# Side-chain replacements in a minibinder against a MarR family regulator

The target was a MarR family transcriptional regulator from Bacillota.

Target sequence: MNMTYHNLMFENQTLFSKMVFSYLMPHALSIGQPKVLEYLSEHDGCMQKDIAQCCMIEPASVTSLLTKMEKDGLVIRKELHNNRRNLYVYLTDLGREKAKYVNEVFSQVESHALDGLSEEEKRFLLELLAKINGNMKDKNI

Starting binder sequence: MTLEELKSIAEFLGSPGFFDFYDGGMRQIRLAKERGELSEEDAERFARRMNAMFEANSAFFDAYHRLEKEAEEQ

In silico complex, binder last:
Amino acid sequence: MNMTYHNLMFENQTLFSKMVFSYLMPHALSIGQPKVLEYLSEHDGCMQKDIAQCCMIEPASVTSLLTKMEKDGLVIRKELHNNRRNLYVYLTDLGREKAKYVNEVFSQVESHALDGLSEEEKRFLLELLAKINGNMKDKNI
Amino acid sequence: MTLEELKSIAEFLGSPGFFDFYDGGMRQIRLAKERGELSEEDAERFARRMNAMFEANSAFFDAYHRLEKEAEEQ
Repeated sequence: MNMTYHNLMFENQTLFSKMVFSYLMPHALSIGQPKVLEYLSEHDGCMQKDIAQCCMIEPASVTSLLTKMEKDGLVIRKELHNNRRNLYVYLTDLGREKAKYVNEVFSQVESHALDGLSEEEKRFLLELLAKINGNMKDKNI
Repeated sequence: MTLEELKSIAEFLGSPGFFDFYDGGMRQIRLAKERGELSEEDAERFARRMNAMFEANSAFFDAYHRLEKEAEEQ
């Protein structure tokens, strides 16, 4: 394994995602649901299009995902202001319970991943990652 | 096929990696249509196939968890 940025980035993402999913699988949480549940835990009643934008999920994929989550009793969707393009998404009691568990799992796995880093190192790491994220969003080449 | 073997399949089908594949496919269909590389009709056909895959994976994942829960209760 070469110690390049792209090799570490890909491997860290894979390992992190696998560990998170290993905790979520027994609770029947799968297939994009965790990111949406996390977002809704802080933005209950947001528009469906905001979920697509903030979670960086294709709009058609969000529709399919939310339809599944609604069938599973995790969310409900309402068309407010008599405009079908303004679908609003709300957590159910079950959805809120699952979202709380998802947040706990993310926090636990993140603490494990960052174990051994000082508070200054964690802060600096986030600053560097934020700079890289900014560069990647700027497609000016 | 044992329940353990089904677990391995369910873990793959329910994984974040599969969702990224599905979402990426839906994105590429939209982009191809916008670039004129794919007709509206063909884009709809490919999107239906991607959605059928998502639904089938979801159904498999749900069926596995129902069986696992039943086995634990016995």

All structures and outcomes were computed rather than measured, with the effect of each replacement inferred from a prediction of the complex.

## The surface around target I31 and M25

The first mutant carried F54H. In the starting design, which served as the initial baseline, F54 on binder helix 3 lay against target I31, S64, L65 and K68. Predicted affinity decreased, and the replacement was not kept. Histidine retained only the contact with I31, and the hydrogen bond from binder N51 to target S64 also disappeared. The smaller, more polar ring was probably less able to span the gap between the loop bearing I31 and the helix bearing L65.

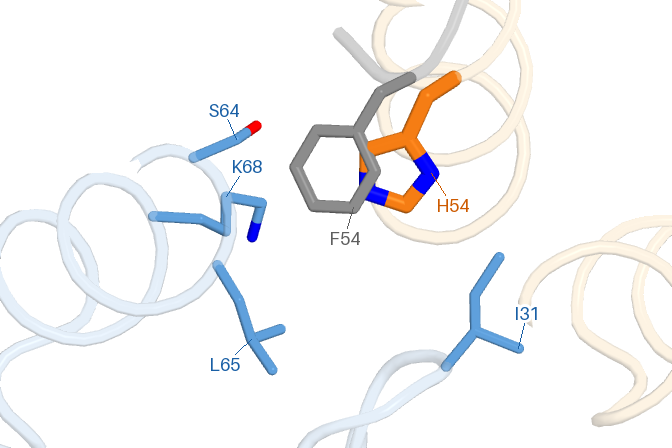
F54H is shown with target I31, S64, L65 and K68, with the old side chain in gray, the new one in orange and target residues in blue. In every panel, a dashed line is a polar contact in that particular model; the text follows the consensus of the predictions, so the two can differ.

Y22W+F61L altered two binder helices at once. Y22, on helix 2, had rested on target S61 and formed a hydrogen bond with S64, while F61, on helix 3, had covered target F21, M25, A28, L29 and S30. Predicted affinity increased, and this mutant became the baseline. W22 lay against both S61 and S64 without the hydrogen bond, whereas L61 only grazed target S30 and I31. Binder E11 also lost contact with target M25, and binder P16 with target F21. The broad indole may have covered the two serines better, but the many lost contacts make the gain hard to explain, and neither replacement was tested alone.

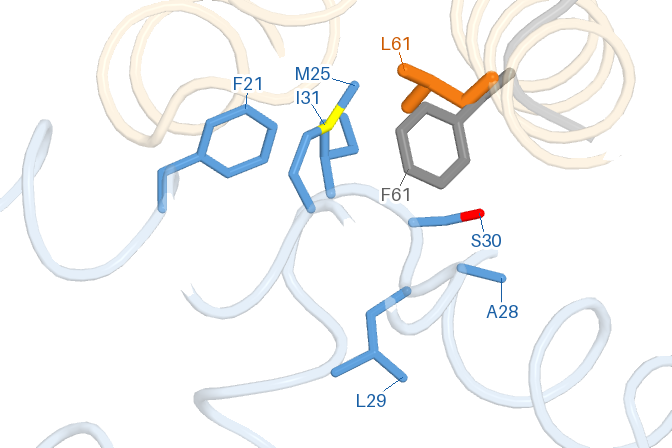
F61L is shown with target F21, M25, A28, L29, S30 and I31.

Y64F removed the hydroxyl from a helix 3 tyrosine that touched target M25. Predicted affinity was essentially unchanged, so the baseline kept Y64. Phenylalanine made the same contact, which suggests that the ring was what met the methionine and that the hydroxyl added little.

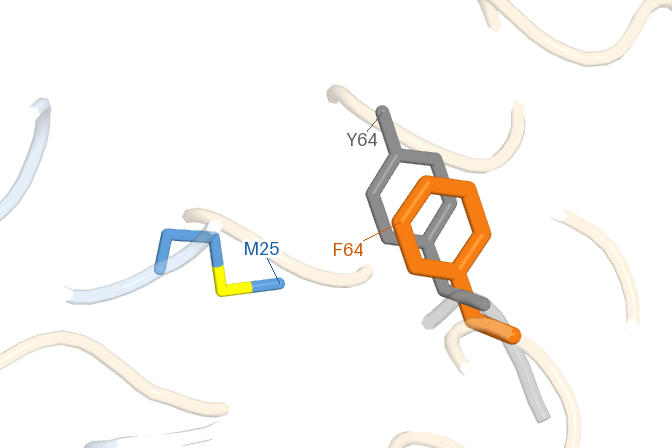
Y64F is shown with target M25.

The next mutant, F19E, concerned a helix 2 residue that sat against target I31, G32, I57 and L65. Predicted affinity decreased sharply and the mutant was discarded. The binder could no longer be placed reliably on the target, so no new contacts could be assigned. A carboxylate among these nonpolar residues would have to shed water without a compensating charge, a likely reason for so large a loss.

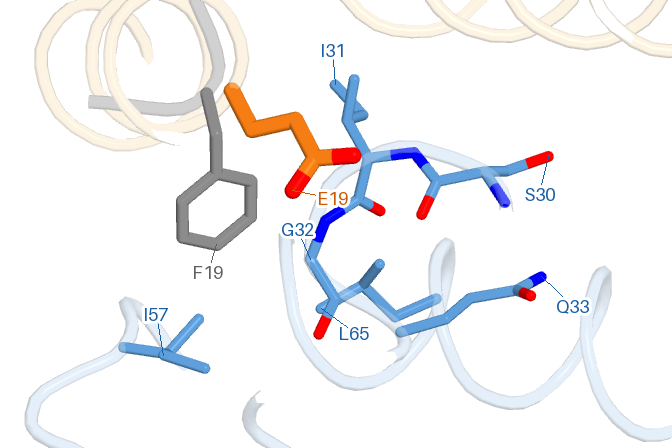
F19E, laid onto the earlier design's pose, is shown with target S30, I31, G32, Q33, I57 and L65.

F19W+E68D combined a larger ring at the same site with a shorter acid on helix 3, where binder E68 had only brushed target M25 and P26. The result was a decrease in predicted affinity, and neither replacement was retained. W19 reached the same target residues as F19, while D68 had no consistent partner. Binder H65 gained a hydrogen bond to the backbone of target P26 and a contact with H27. These contacts did not explain the decrease. Tryptophan may have fitted the site less comfortably, although an effect of E68D could not be excluded.

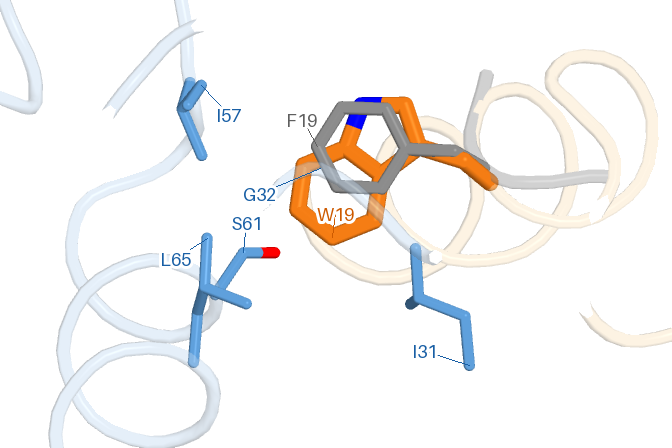
F19W is shown with target I31, G32, I57, S61 and L65.

## Target E58 and the helix bearing S64, L65 and K68

M26V shortened a helix 2 side chain that lay across target E58 and A60. It made no appreciable difference to predicted affinity, and M26 stayed in the baseline. Valine still touched E58 but did not reach A60. Contacts between binder F18 and target I31, and between the side chains of binder R30 and target E58, were also reduced, though the R30 salt bridge remained. The extra reach of methionine therefore appeared dispensable.

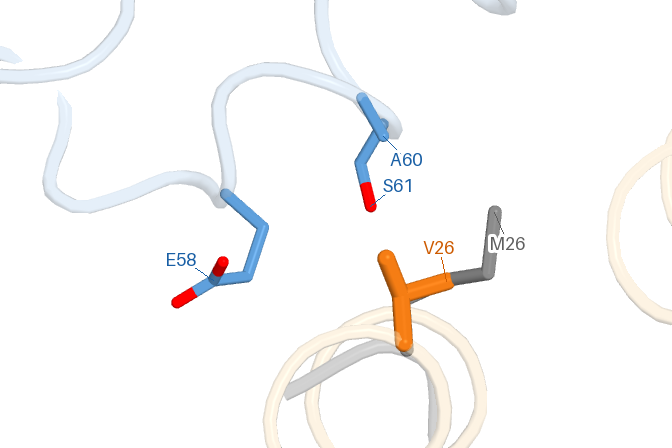
M26V is shown with target E58, A60 and S61.

In R27L+F54L, leucine replaced both the helix 2 arginine that lay along target E58 in a salt bridge and the phenylalanine that contacted target I31, S64, L65 and K68. A large decrease in predicted affinity followed, and the pair was rejected. The modelled binding arrangement was too uncertain to interpret. Leucine cannot pair with a carboxylate and offers less surface than phenylalanine, so both sites may have suffered, in proportions that this mutant could not reveal.

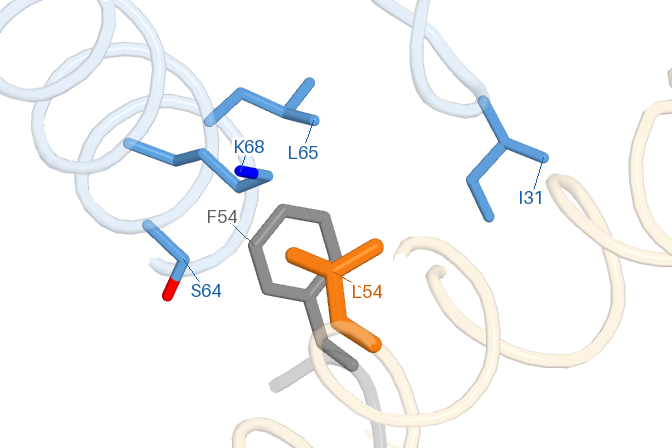
F54L is shown with target I31, S64, L65 and K68.

F54Y+L61F added a hydroxyl to the ring at binder position 54 and restored the original residue at position 61, where leucine had only skimmed target S30 and I31. Predicted affinity decreased, leaving the baseline as it was. Y54 kept all the partners of F54, and F61 spread over target M25, A28, L29 and S30. Binder E11 regained target M25, while target L65 exchanged its contact with binder F19 for one with W22. The hydroxyl may have been awkward to accommodate, or the larger residue at position 61 may have shifted the binder away from its best fit. In either case, a longer set of contacts did not amount to a better predicted interface.

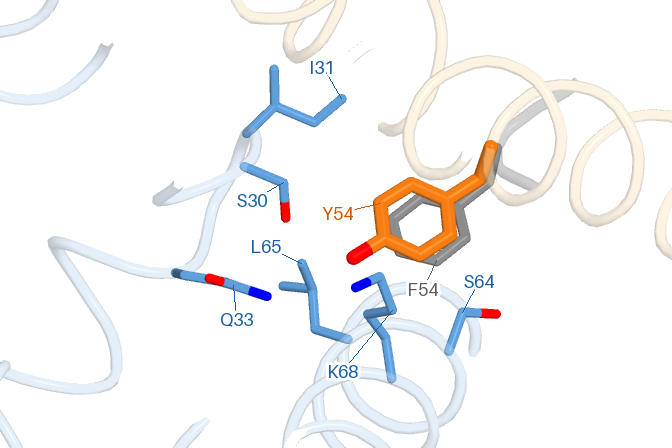
F54Y is shown with target S30, I31, Q33, S64, L65 and K68.

R27N changed only the binder arginine that ran alongside target E58 and paired with its charge. This mutant showed a decrease in predicted affinity and was set aside. Asparagine formed a hydrogen bond with E58, but the salt bridge and the side-chain packing were gone. A short, neutral partner thus seemed an incomplete substitute for a long, positively charged one.

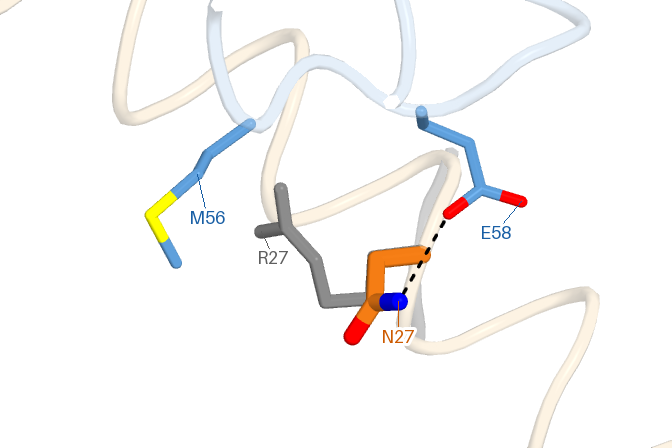
R27N is shown with target M56 and E58.

S58H placed a ring on binder helix 3 where serine had touched target K68. Predicted affinity decreased, so the serine was retained. H58 kept the K68 contact, reached target S30 and I31, and formed a hydrogen bond with S30. In addition, binder A10 met target M25, while binder H65 touched target H27 and bonded to the backbone of P26. Since contacts were only gained, they offered no direct explanation. Crowding beside the target loop, or the cost of partly burying a polar ring, may have outweighed them.

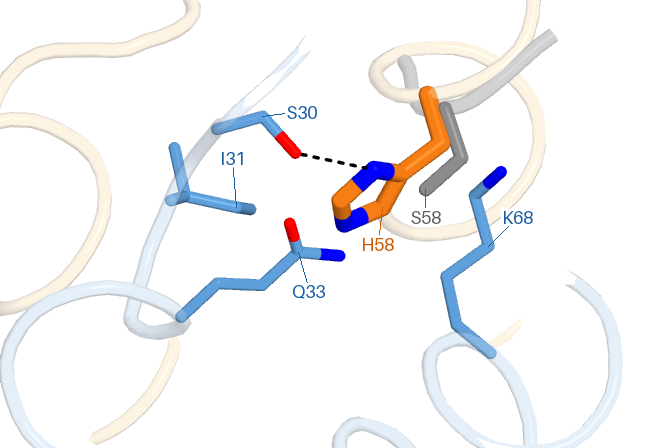
S58H is shown with target S30, I31, Q33 and K68.

N51P+F54M involved neighboring turns of binder helix 3, where N51 had formed a hydrogen bond with target S64 and F54 had joined target I31 to S64, L65 and K68. Predicted affinity decreased greatly, and both replacements were dropped. P51 touched S64 without bonding to it, and M54 contacted only S64 and L65. Binder W22 came away from target S61 and S64, and binder R30 lost its packing against target E58. New interactions from binder P16 to target F21, binder E55 to target K71 and binder S58 to target K68 did not compensate. Proline can distort a helix and methionine lacks a flat ring, so either could have caused the rearrangement.

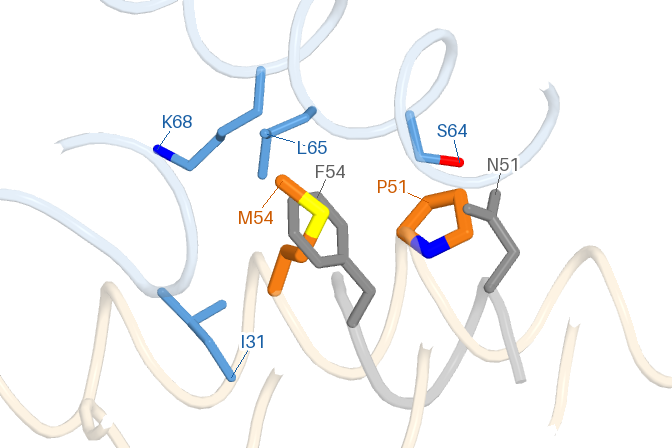
F54M and N51P are shown with target I31, S64, L65 and K68.

F54Q exchanged the same phenylalanine, with its contacts to target I31, S64, L65 and K68, for a polar amide. The decrease in predicted affinity was large, and F54 remained in the baseline. Glutamine touched only I31, while binder H65 again acquired contacts with target P26 and H27. Histidine had lost the same partners with a smaller penalty, which suggests that both an aromatic ring and a nonpolar surface were useful at this position.

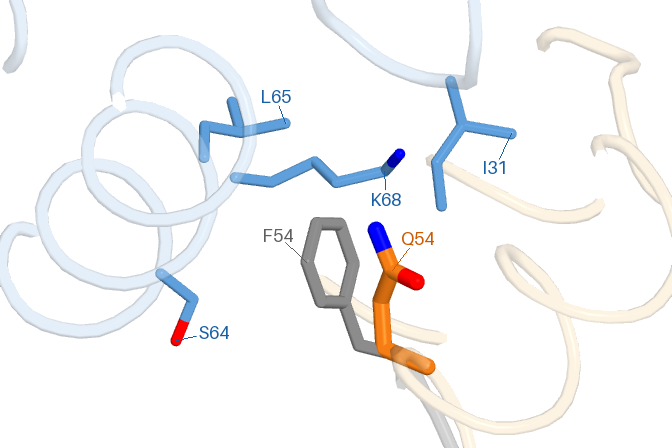
F54Q is shown with target I31, S64, L65 and K68.

## The target loops bearing I31 and E58

F19Y+R27E added a hydroxyl to the binder ring that contacted target I31, G32, I57 and L65, and reversed the charge of the arginine paired with target E58. Predicted affinity decreased steeply, and the mutant was not carried forward. Y19 held I31 and G32 but lost I57 and L65, and E27 brought a negative charge close to E58. Binder W22 gained target L65, while binder F18 lost target I31. Electrostatic repulsion and poorer nonpolar packing were both plausible causes and could not be separated.

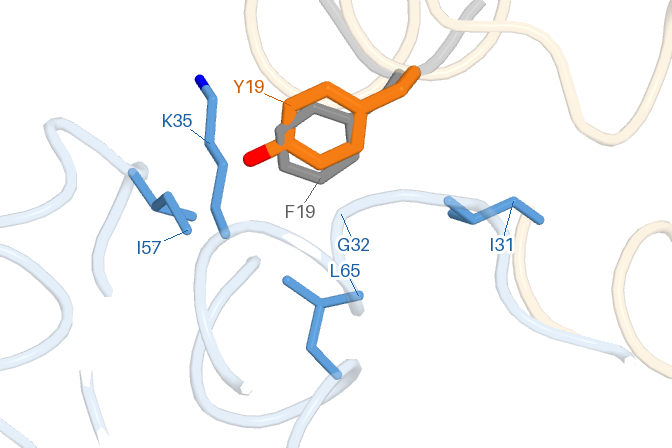
F19Y is shown with target I31, G32, K35, I57 and L65.

F19I+R30N replaced that phenylalanine together with another helix 2 arginine, which also lay against target E58 and formed a salt bridge with it. There was a large decrease in predicted affinity, and the baseline was unchanged. I19 made only marginal contact with target I31 and G32, as did N30 with E58. Binder F18 lost target I31, although binder W22 gained target L65 and binder H65 bonded to the backbone of target P26. Isoleucine was probably too short to fill the site, but the simultaneous loss of a salt bridge prevented assigning the effect to it alone.

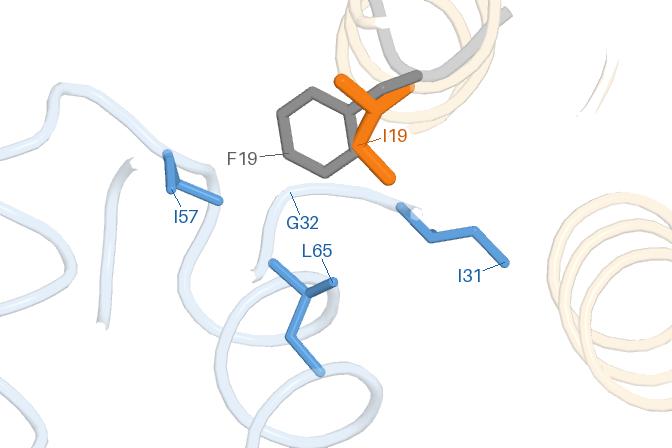
F19I is shown with target I31, G32, I57 and L65.

F18L affected the adjacent helix 2 residue, whose only target partner was I31. Predicted affinity decreased and F18 was kept. Leucine made no persistent contact with the target. The ring may have helped to enclose I31, or to support the binder's own fold next to F19.

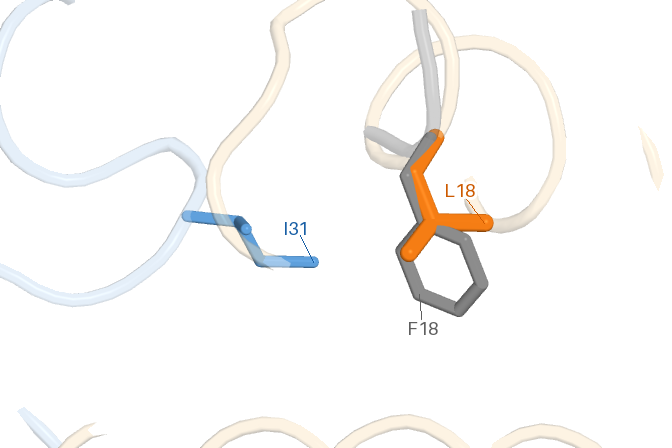
F18L is shown with target I31.

F54L+S58G reduced two side chains on helix 3, the phenylalanine facing target I31, S64, L65 and K68 and the serine touching K68. Predicted affinity decreased drastically, so neither was adopted. No dependable binding arrangement emerged. Both mutants containing F54L had now behaved this way, consistent with leucine being inadequate there, although each carried a second replacement and glycine could itself have destabilized the helix.

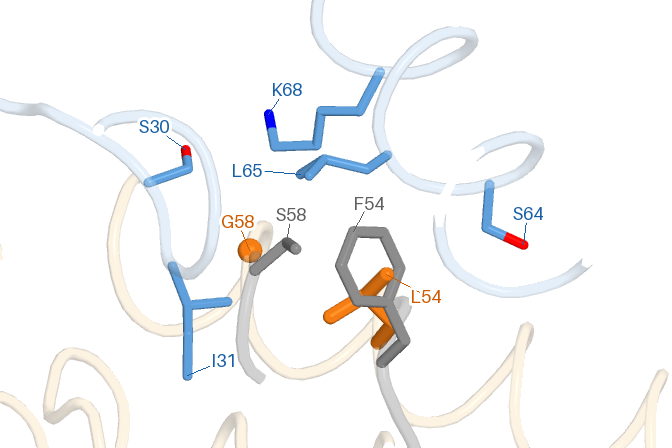
F54L and S58G are shown with target S30, I31, S64, L65 and K68.

## The surface from target F21 to S30

G14F introduced a side chain on binder helix 1, where glycine had only lightly touched target F21 and I31. Predicted affinity increased, and the mutant became the new baseline. F14 contacted target F21, L24, L29, S30, I31 and P34. Binder W22 also reached target L65 and binder H65 formed a hydrogen bond with the backbone of target L29, while binder M26 lost target A60. The ring probably filled a largely nonpolar hollow that glycine had left vacant. Because it was the only replacement, the gain could be attributed to it.

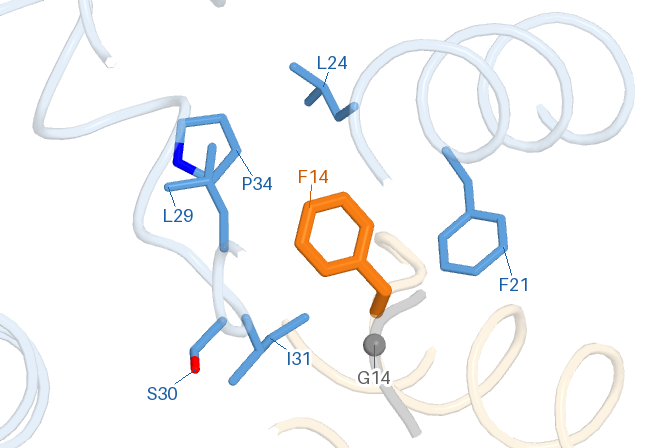
G14F is shown with target F21, L24, L29, S30, I31 and P34.

K7E reversed the charge of a helix 1 lysine that rested on target F21. Predicted affinity stayed about the same, and K7 was left in place. Glutamate touched F21 as well, suggesting that this contact used the aliphatic part of the side chain and was indifferent to the charge at its tip.

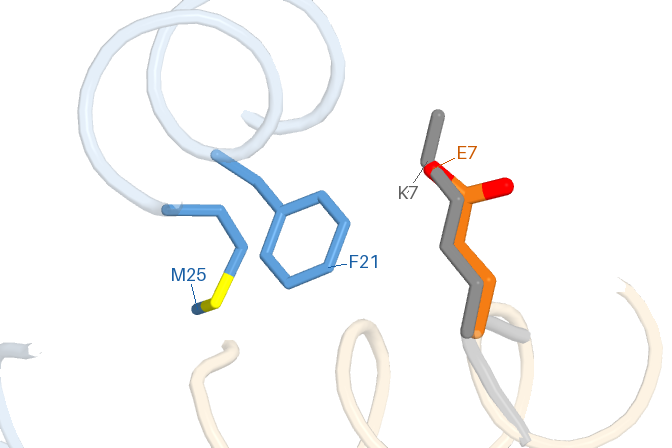
K7E is shown with target F21 and M25.

S58N+L61I made two changes on binder helix 3, where S58 contacted target K68 and L61 now lay against target S30. No clear change in predicted affinity resulted, and the baseline stood. N58 preserved the K68 contact, while I61 only brushed target L29 and S30. Both positions appeared to tolerate these modest changes, unless opposing effects had cancelled.

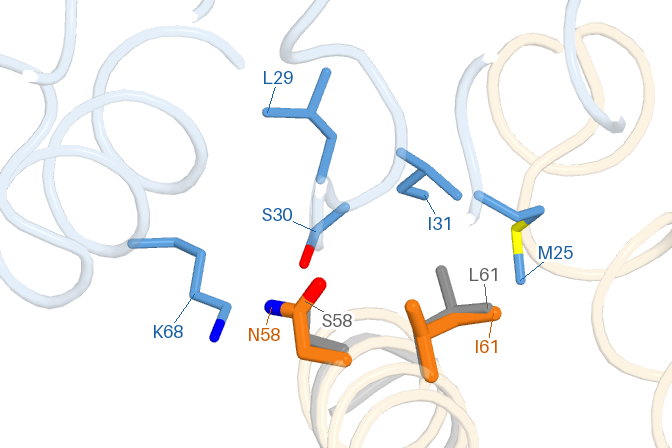
S58N and L61I are shown with target M25, L29, S30, I31 and K68.

## The resulting interface

The best design carried G14F+Y22W+F61L. Its predicted affinity showed a large increase over the starting design, and its interface was modelled with confidence.

Final binder sequence: MTLEELKSIAEFLFSPGFFDFWDGGMRQIRLAKERGELSEEDAERFARRMNAMFEANSAFLDAYHRLEKEAEEQ

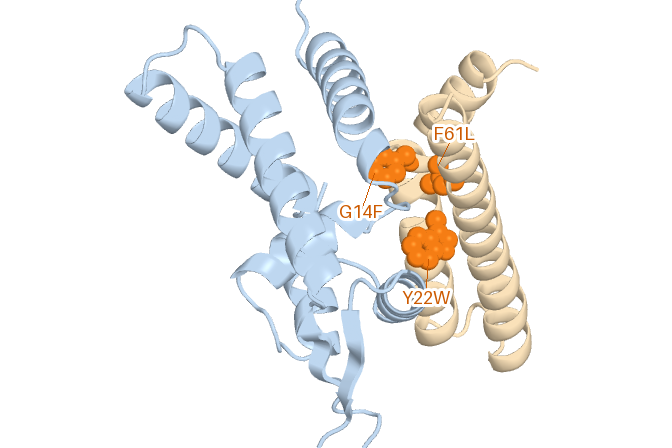
The whole final complex is shown with the target in pale blue, the binder in pale orange and the side chains that differ from the start as orange spheres.

The predictions favored a nonpolar center built around target I31, with phenylalanine at binder positions 14, 19 and 54. F14 covered the surface from target F21 to P34, F19 reached I57 and L65, and F54 extended to S64, L65 and K68. Every mutant that altered F19 or F54 lost predicted affinity, including the single polar replacements F19E, F54H and F54Q, although the evidence against other aromatic or aliphatic residues came from double mutants. Phenylalanine was also preferred to leucine at binder position 18. Tryptophan at position 22 and leucine at position 61 were favored as a pair.

Beside this center, the predictions favored positive charge facing target E58, supplied by binder R27 and R30, with the clearest evidence for R27. Hydrogen bonds from binder D23 to target S61 and the E58 backbone, and from binder N51 to target S64, persisted in the final model, as did a salt bridge from binder D62 to target K68, but none was tested in isolation. Binder positions 7, 26 and 64 tolerated the replacements tried. On this evidence, a design should avoid polar or charged groups in place of the central rings, loss of positive charge near target E58, and a ring as bulky as histidine at binder position 58.